# A nanobody against a Ppx/GppA phosphatase domain

The target was the Ppx/GppA phosphatase C-terminal domain-containing protein from a Verrucomicrobiota bacterium.

Target sequence: MNAQSAREEVLALMQMLEEEPHHVQHVALLAVQLFDALEDLHGLGDHDRLILEAAAMLHDIGWSAAPSGKGHHRESARIIRQHGWQHFSPDSVNLMAEVARYHRKSLPDLEHEDFAALSPAERLRVQQLAAMLRIADGLDRGHQQHIIHLSAKLFPGRIVIHFRSPRPASREIAAATRKADLARAVFQSEIVFAPDPGMQLRAKP

Starting nanobody, numbered sequentially along the chain: DVQLVESGGGLVQPGGSLRLSCAASESIVSKYTMAWYRQGPGEQRELVAVIFPSGKLNYADSVKGRFTISRDNAKNMVYLLMSNLRPEDTAVYYCNRIGYDPWGQGTQVTVSS

Co-folded model of the target and the binder:
Amino acid sequence: MNAQSAREEVLALMQMLEEEPHHVQHVALLAVQLFDALEDLHGLGDHDRLILEAAAMLHDIGWSAAPSGKGHHRESARIIRQHGWQHFSPDSVNLMAEVARYHRKSLPDLEHEDFAALSPAERLRVQQLAAMLRIADGLDRGHQQHIIHLSAKLFPGRIVIHFRSPRPASREIAAATRKADLARAVFQSEIVFAPDPGMQLRAKP
Amino acid sequence: DVQLVESGGGLVQPGGSLRLSCAASESIVSKYTMAWYRQGPGEQRELVAVIFPSGKLNYADSVKGRFTISRDNAKNMVYLLMSNLRPEDTAVYYCNRIGYDPWGQGTQVTVSS
Repeated sequence: MNAQSAREEVLALMQMLEEEPHHVQHVALLAVQLFDALEDLHGLGDHDRLILEAAAMLHDIGWSAAPSGKGHHRESARIIRQHGWQHFSPDSVNLMAEVARYHRKSLPDLEHEDFAALSPAERLRVQQLAAMLRIADGLDRGHQQHIIHLSAKLFPGRIVIHFRSPRPASREIAAATRKADLARAVFQSEIVFAPDPGMQLRAKP
Repeated sequence: DVQLVESGGGLVQPGGSLRLSCAASESIVSKYTMAWYRQGPGEQRELVAVIFPSGKLNYADSVKGRFTISRDNAKNMVYLLMSNLRPEDTAVYYCNRIGYDPWGQGTQVTVSS
């Protein structure tokens, strides 16, 4: 698989069906930063990083098929599965679809047919990736890209996610705290958000 | 079930133009995102143009500047105006509500020198 060709294929679909491209591109940026920051915790590889990036880029395309917004996460998964992918295997497409499906609402559950059809290893990968996507989506709740960088420190039973935001981001932090539900469960850790210790917000002249 | 009937295809020379039409059996065109897809011989179905309920338009790079999607909400019609046609545009063209079954029969467009 050529990773650049895969990213171009994802971008093309996103550009066709996404009405807020800056938001989803930013969510993808934050999600992969969180992936990298938590590498020692999840142990996932480059292919999972690509799946997360792709799922983040496509997580809202289901709005195109769900004008009320109800169930758009499930519609995103349907569109991903039905798309004629040339640079992703069918197994990878299934993972992308499930990660996008779980970016909001209920957590992954064995009563969900498509999730249950995955292997135990694949189910864990989806849980870990969706956990990071849910947080990243919450960090751009206002669709204004206020949060520009993430890092993390890992402690026994606790993850401190440091964020950099040149502008006040209390709305985004509140949303990300609520959407840390899957992360708390899958990583068995308290999730805490704090400003980057090397950065201070300053009033402009 | 919503029925979608595509028409307006045909044989055209390179550089020519065609206007495709899609009639929907129900009032869905203003309500849902509508799209044109195409499928060449032995190829997967490709999304080429989209019109959102808002009226926003998006196009695949391969057809940008040459194809125009439009709609008539009162007549429940979607259109694809194709200009400066190339042999690689040869395909069966379908309109659809973002990949929902059932699909129409499609309309054949053949661009031949």

All structures were computed, and every change in binding reflects how a structure prediction model rated that variant's interface, not a measurement.

## The CDR loops and the target's helices

The first design combined Y32W in CDR1 with Y100R in CDR3. Tyr32 had rested on the target's Pro67, while Tyr100 hydrogen-bonded to its Glu75 and lay against its Arg78. By the model, this design was more likely to bind, and it became the current lead. Trp32 stayed on Pro67. Arg100 formed a salt bridge with Glu75 and a hydrogen bond to the backbone of the target's Ala65, plausibly outweighing the like charge of Arg78 nearby. Either mutation could have supplied the gain.

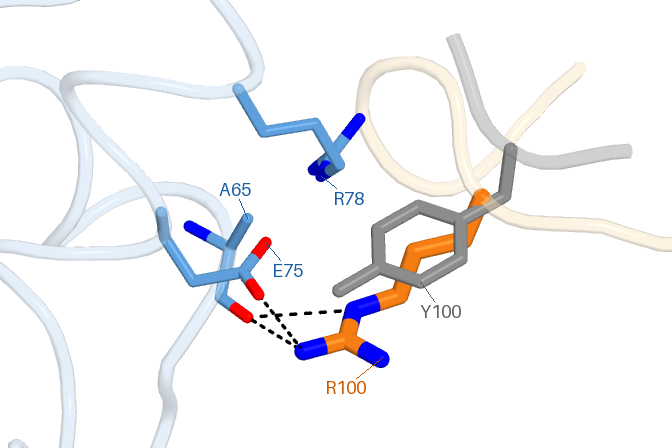
Y100R beside the target's Ala65, Glu75 and Arg78, with the old side chain gray, the new one orange and target residues blue. Dashes in these pictures mark polar contacts in a single prediction; only those that persist from model to model count as bonds in the text.

Next came F52Y in CDR2 and G99D in CDR3. Phe52 had packed against the target's Leu17 and Glu19, and Gly99 made a backbone hydrogen bond to its Arg78. Predicted binding became far less likely. Tyr52 added hydrogen bonds to the target backbone from Met16 to Glu18, and Asp99 reached the target's Gln82, so the contacts did not explain the drop.

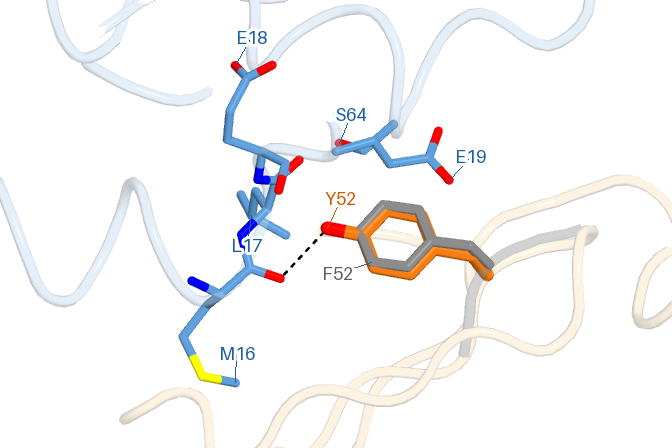
F52Y with the target's Met16, Leu17, Glu18, Glu19 and Ser64.

F52G removed the same ring, while I98L altered a CDR3 residue nestled among the target's Leu17, Ser64, Ala65 and Ile79. The model judged this design much less likely to bind. Gly52 made no lasting contact and Leu98 lost Ile79, so both changes may have loosened the hydrophobic packing.

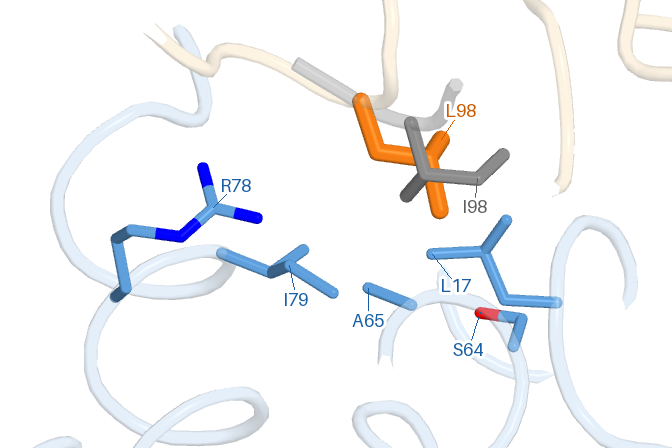
I98L among the target's Leu17, Ser64, Ala65, Arg78 and Ile79.

T33V and G99A followed. Thr33, in CDR1, had touched the target's Ser64 and hydrogen-bonded to its backbone; Gly99 held the target's Arg78 through its own backbone. The pair made binding more likely in the model, and both joined the lead. Val33 gave up the hydrogen bond but stayed against Ser64, while Ala99 kept its bond and added contact with the target's Gln82. Small nonpolar groups may have fitted snugly here, though their contributions were not separated.

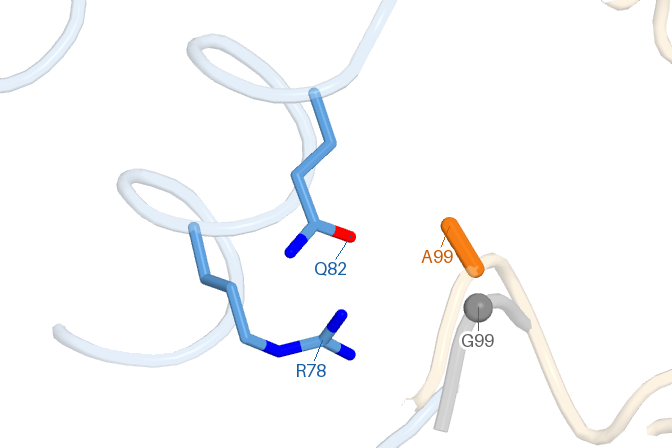
G99A near the target's Arg78 and Gln82.

W32G and R100Y replaced the tryptophan lying on the target's Ala65 and Pro67 and the arginine paired with its Glu75. This design was less likely to bind than the lead, by the model. Gly32 only grazed the target's Ser64, Tyr100 found no stable partner, and the binder's Ile98 lost its backbone bond to the target's Arg78. New contacts from the binder's Asp101 to Arg78 and Gln82 apparently did not compensate.

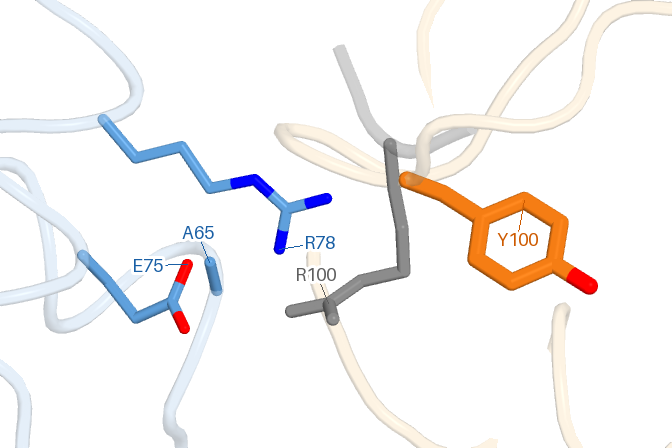
R100Y beside the target's Ala65, Glu75 and Arg78.

## The sites around Met16 and Gln82

Another design paired N58H with A99N. In CDR2, Asn58 had packed on the target's Met16 and hydrogen-bonded to the backbone of Gln15 and Met16; Ala99 touched the target's Arg78 and Gln82. The predicted chance of binding fell. His58 preserved the contacts and Asn99 added a bond to the Gln82 backbone, leaving no obvious cause.

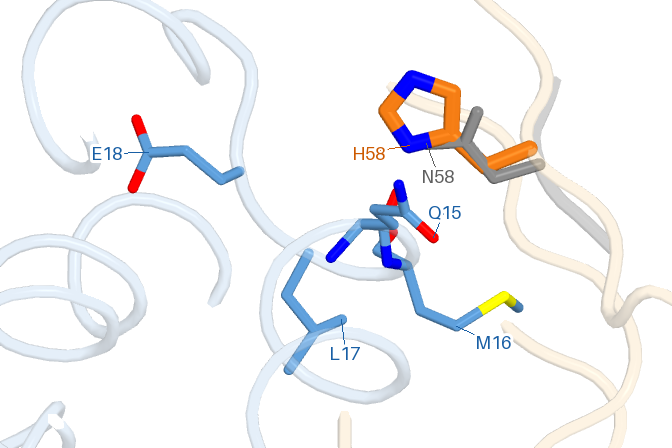
N58H with the target's Gln15, Met16, Leu17 and Glu18.

N58V changed the same asparagine, alongside Y59M at a tyrosine that only brushed the target's Met16. The model found binding about as likely as before, and the lead stood. Val58 lost the hydrogen bonds but stayed on Met16, which the binder's Ala60 now also touched, while Met59 remained peripheral. Nonpolar contact seemed an adequate substitute for those bonds.

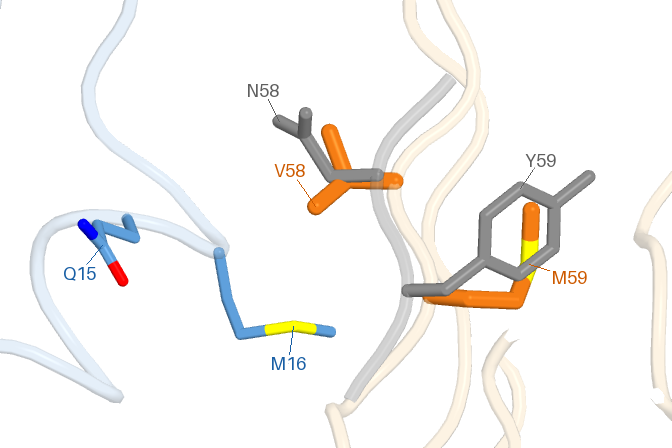
N58V and Y59M near the target's Gln15 and Met16.

F52Y, N58T and R100G together changed the binder's contacts with the target's Leu17 and Glu19, its Gln15 and Met16, and its Ala65 and Glu75, respectively. Binding was less likely, according to the model. Tyr52 traded packing on Leu17 for bonds to the target backbone, and Thr58 held Met16 but not Gln15. Gly100 could form no salt bridge, and the binder's Arg97 came near the target's Arg78, so less favorable charge interactions may have contributed.

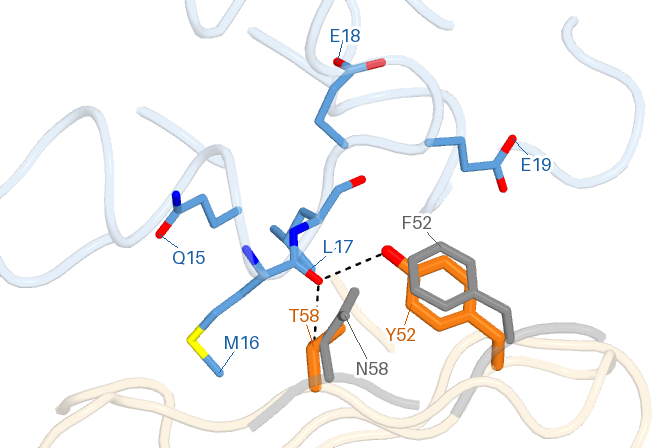
F52Y and N58T along the target's Gln15 to Glu19.

Within CDR3, A99N was combined with D101E. Ala99 had rested on the target's Gln82, which Asp101 scarcely reached. The model again rated binding less likely. Asn99 exchanged that packing for a bond to the Gln82 backbone, and Glu101 had no persistent contact. A larger polar residue may have suited position 99 less well than alanine.

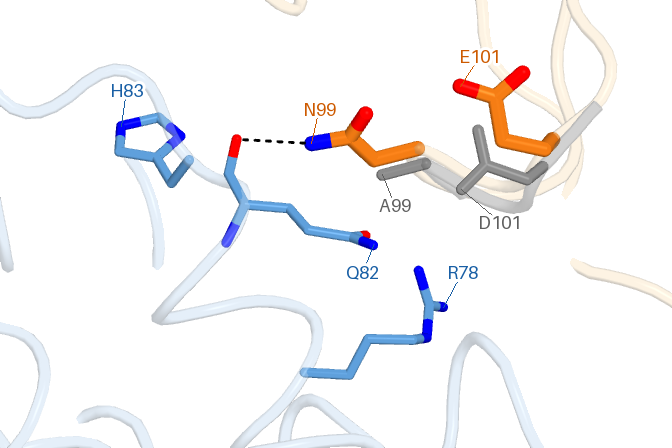
A99N and D101E near the target's Arg78, Gln82 and His83.

F52Y, A99E and D101S then altered the ring on the target's Leu17 and Glu19 and both residues near its Gln82. Relative to the lead, the modelled likelihood of binding dropped. Tyr52 bonded to the Leu17 backbone but stopped packing on that residue, Glu99 kept alanine's contacts, and Ser101 made none reliably. The lost packing was one possible cause.

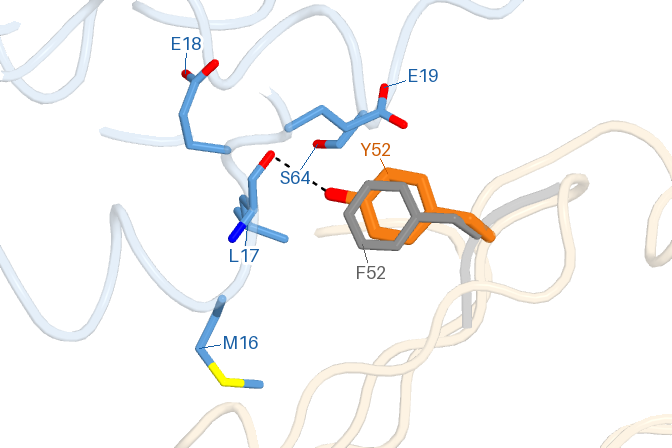
F52Y beside the target's Met16, Leu17, Glu18, Glu19 and Ser64.

## The sites around Leu17, Glu19 and Pro67

W32F and V50F changed the tryptophan on the target's Ala65 and Pro67 and a CDR2 valine lightly touching its Met16 and Leu17. This design was far less likely to bind, by the model. It could not be placed with confidence, so no new contacts could be read. A ring at position 50 may have been too bulky, but this remained a guess.

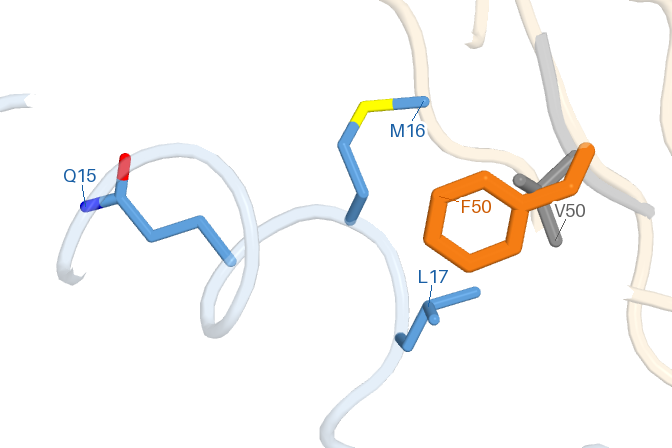
V50F, laid onto the earlier design's pose, near the target's Gln15, Met16 and Leu17.

F52R was tried with N58V and Y59M. Phe52 had lain on the target's Leu17 and Glu19, Asn58 had bonded to its Gln15 and Met16, and Tyr59 had skimmed Met16. The model considered the result more likely to bind, and all three mutations entered the lead. Arg52 lay along Glu19, formed a salt bridge with it, and hydrogen-bonded to the target's Ser64 and Leu17 backbone. Val58 and Met59 behaved as before. Since that pair alone had made little difference, the gain probably came from arginine, whose long, positive side chain complemented the glutamate.

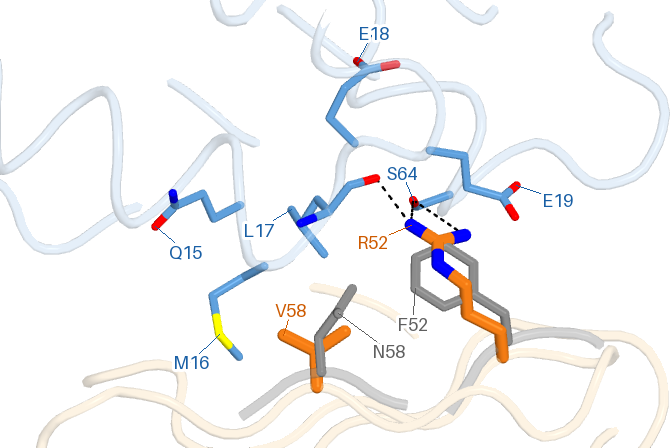
F52R and N58V with the target's Gln15 to Glu19 and Ser64.

R52I, R97E and A99T came next. Arg52 had paired with the target's Glu19, Arg97 in CDR3 had just reached its Ala65, and Ala99 had touched its Arg78 and Gln82. Binding became far less likely in the prediction, and no reliable arrangement of the complex emerged. Isoleucine could not form the salt bridge, but the charge reversal at 97 or branching at 99 might also have mattered.

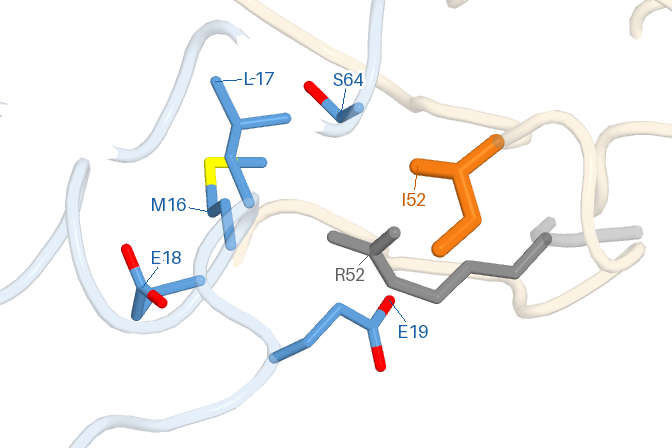
R52I with the target's Met16, Leu17, Glu18, Glu19 and Ser64.

R52H also replaced the partner of the target's Glu19, while M59Y restored tyrosine at the fringe of its Met16. The model put the chance of binding much lower. His52 still hydrogen-bonded to Glu19, but lost the salt bridge and the bond to the target's Ser64. Tyr59 remained marginal, so the shorter, mostly neutral histidine was the likelier cause.

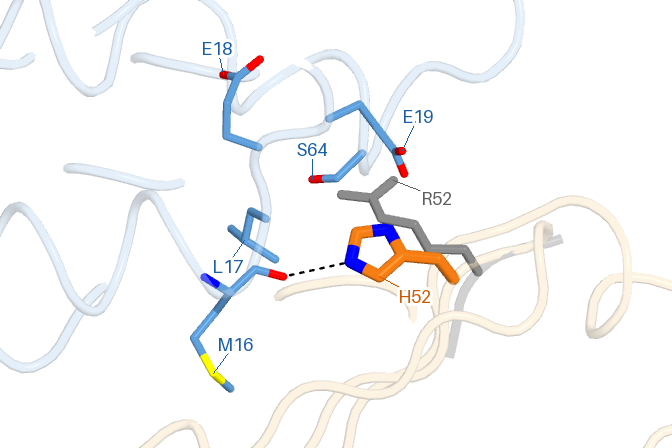
R52H beside the target's Met16, Leu17, Glu18, Glu19 and Ser64.

W32R and D101S changed the ring on the target's Pro67 and the aspartate at the edge of its Gln82. By the model, this design was less likely to bind than the lead. Arg32 still touched Pro67, while Ser101 had no consistent partner. Tryptophan's broad face may have covered proline better, although the mutations were not tested apart.

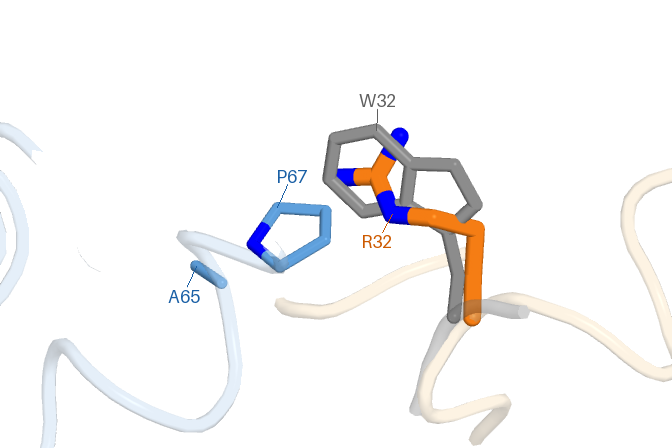
W32R near the target's Ala65 and Pro67.

## The whole interface

The best design carried Y32W, T33V, F52R, N58V, Y59M, G99A and Y100R. The model placed it confidently and judged it far more likely to bind than the starting nanobody.

Final sequence: DVQLVESGGGLVQPGGSLRLSCAASESIVSKWVMAWYRQGPGEQRELVAVIRPSGKLVMADSVKGRFTISRDNAKNMVYLLMSNLRPEDTAVYYCNRIARDPWGQGTQVTVSS

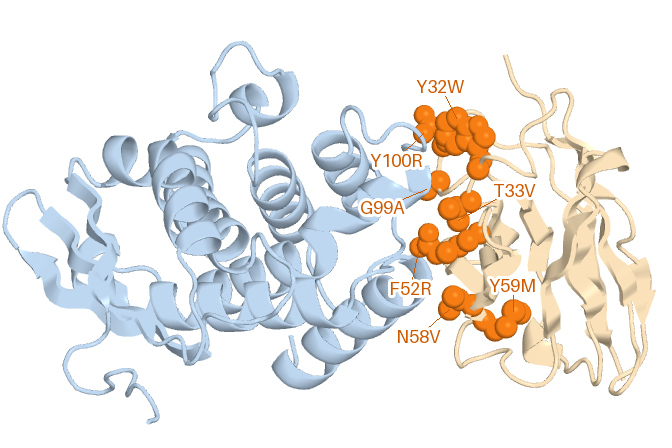
The final complex, with the target pale blue, the binder pale orange and side chains that differ from the start as orange spheres.

The predictions favored arginines at binder positions 52 and 100, paired with the target's Glu19 and Glu75; the evidence was clearest for 52. They also favored nonpolar contact: Leu47, Val50, Val58 and Ala60 around the target's Met16, Ile98 against its Leu17 and Ile79, and Trp32 on its Pro67. Small Val33 and Ala99 suited the target's Ser64 and Gln82. The backbone at binder positions 98 and 99 held the target's Arg78, and the framework's Gln44 met its Gly84 and Trp85.

The predictions argued against tyrosine, histidine, isoleucine or glycine at 52, residues larger than alanine at 99, a bulky ring at 50, and giving up Trp32, Ile98 or Arg100, although each such change was tested only alongside others. Extra hydrogen bonds were no guarantee of better predicted binding; matched charges and close packing appeared to matter more.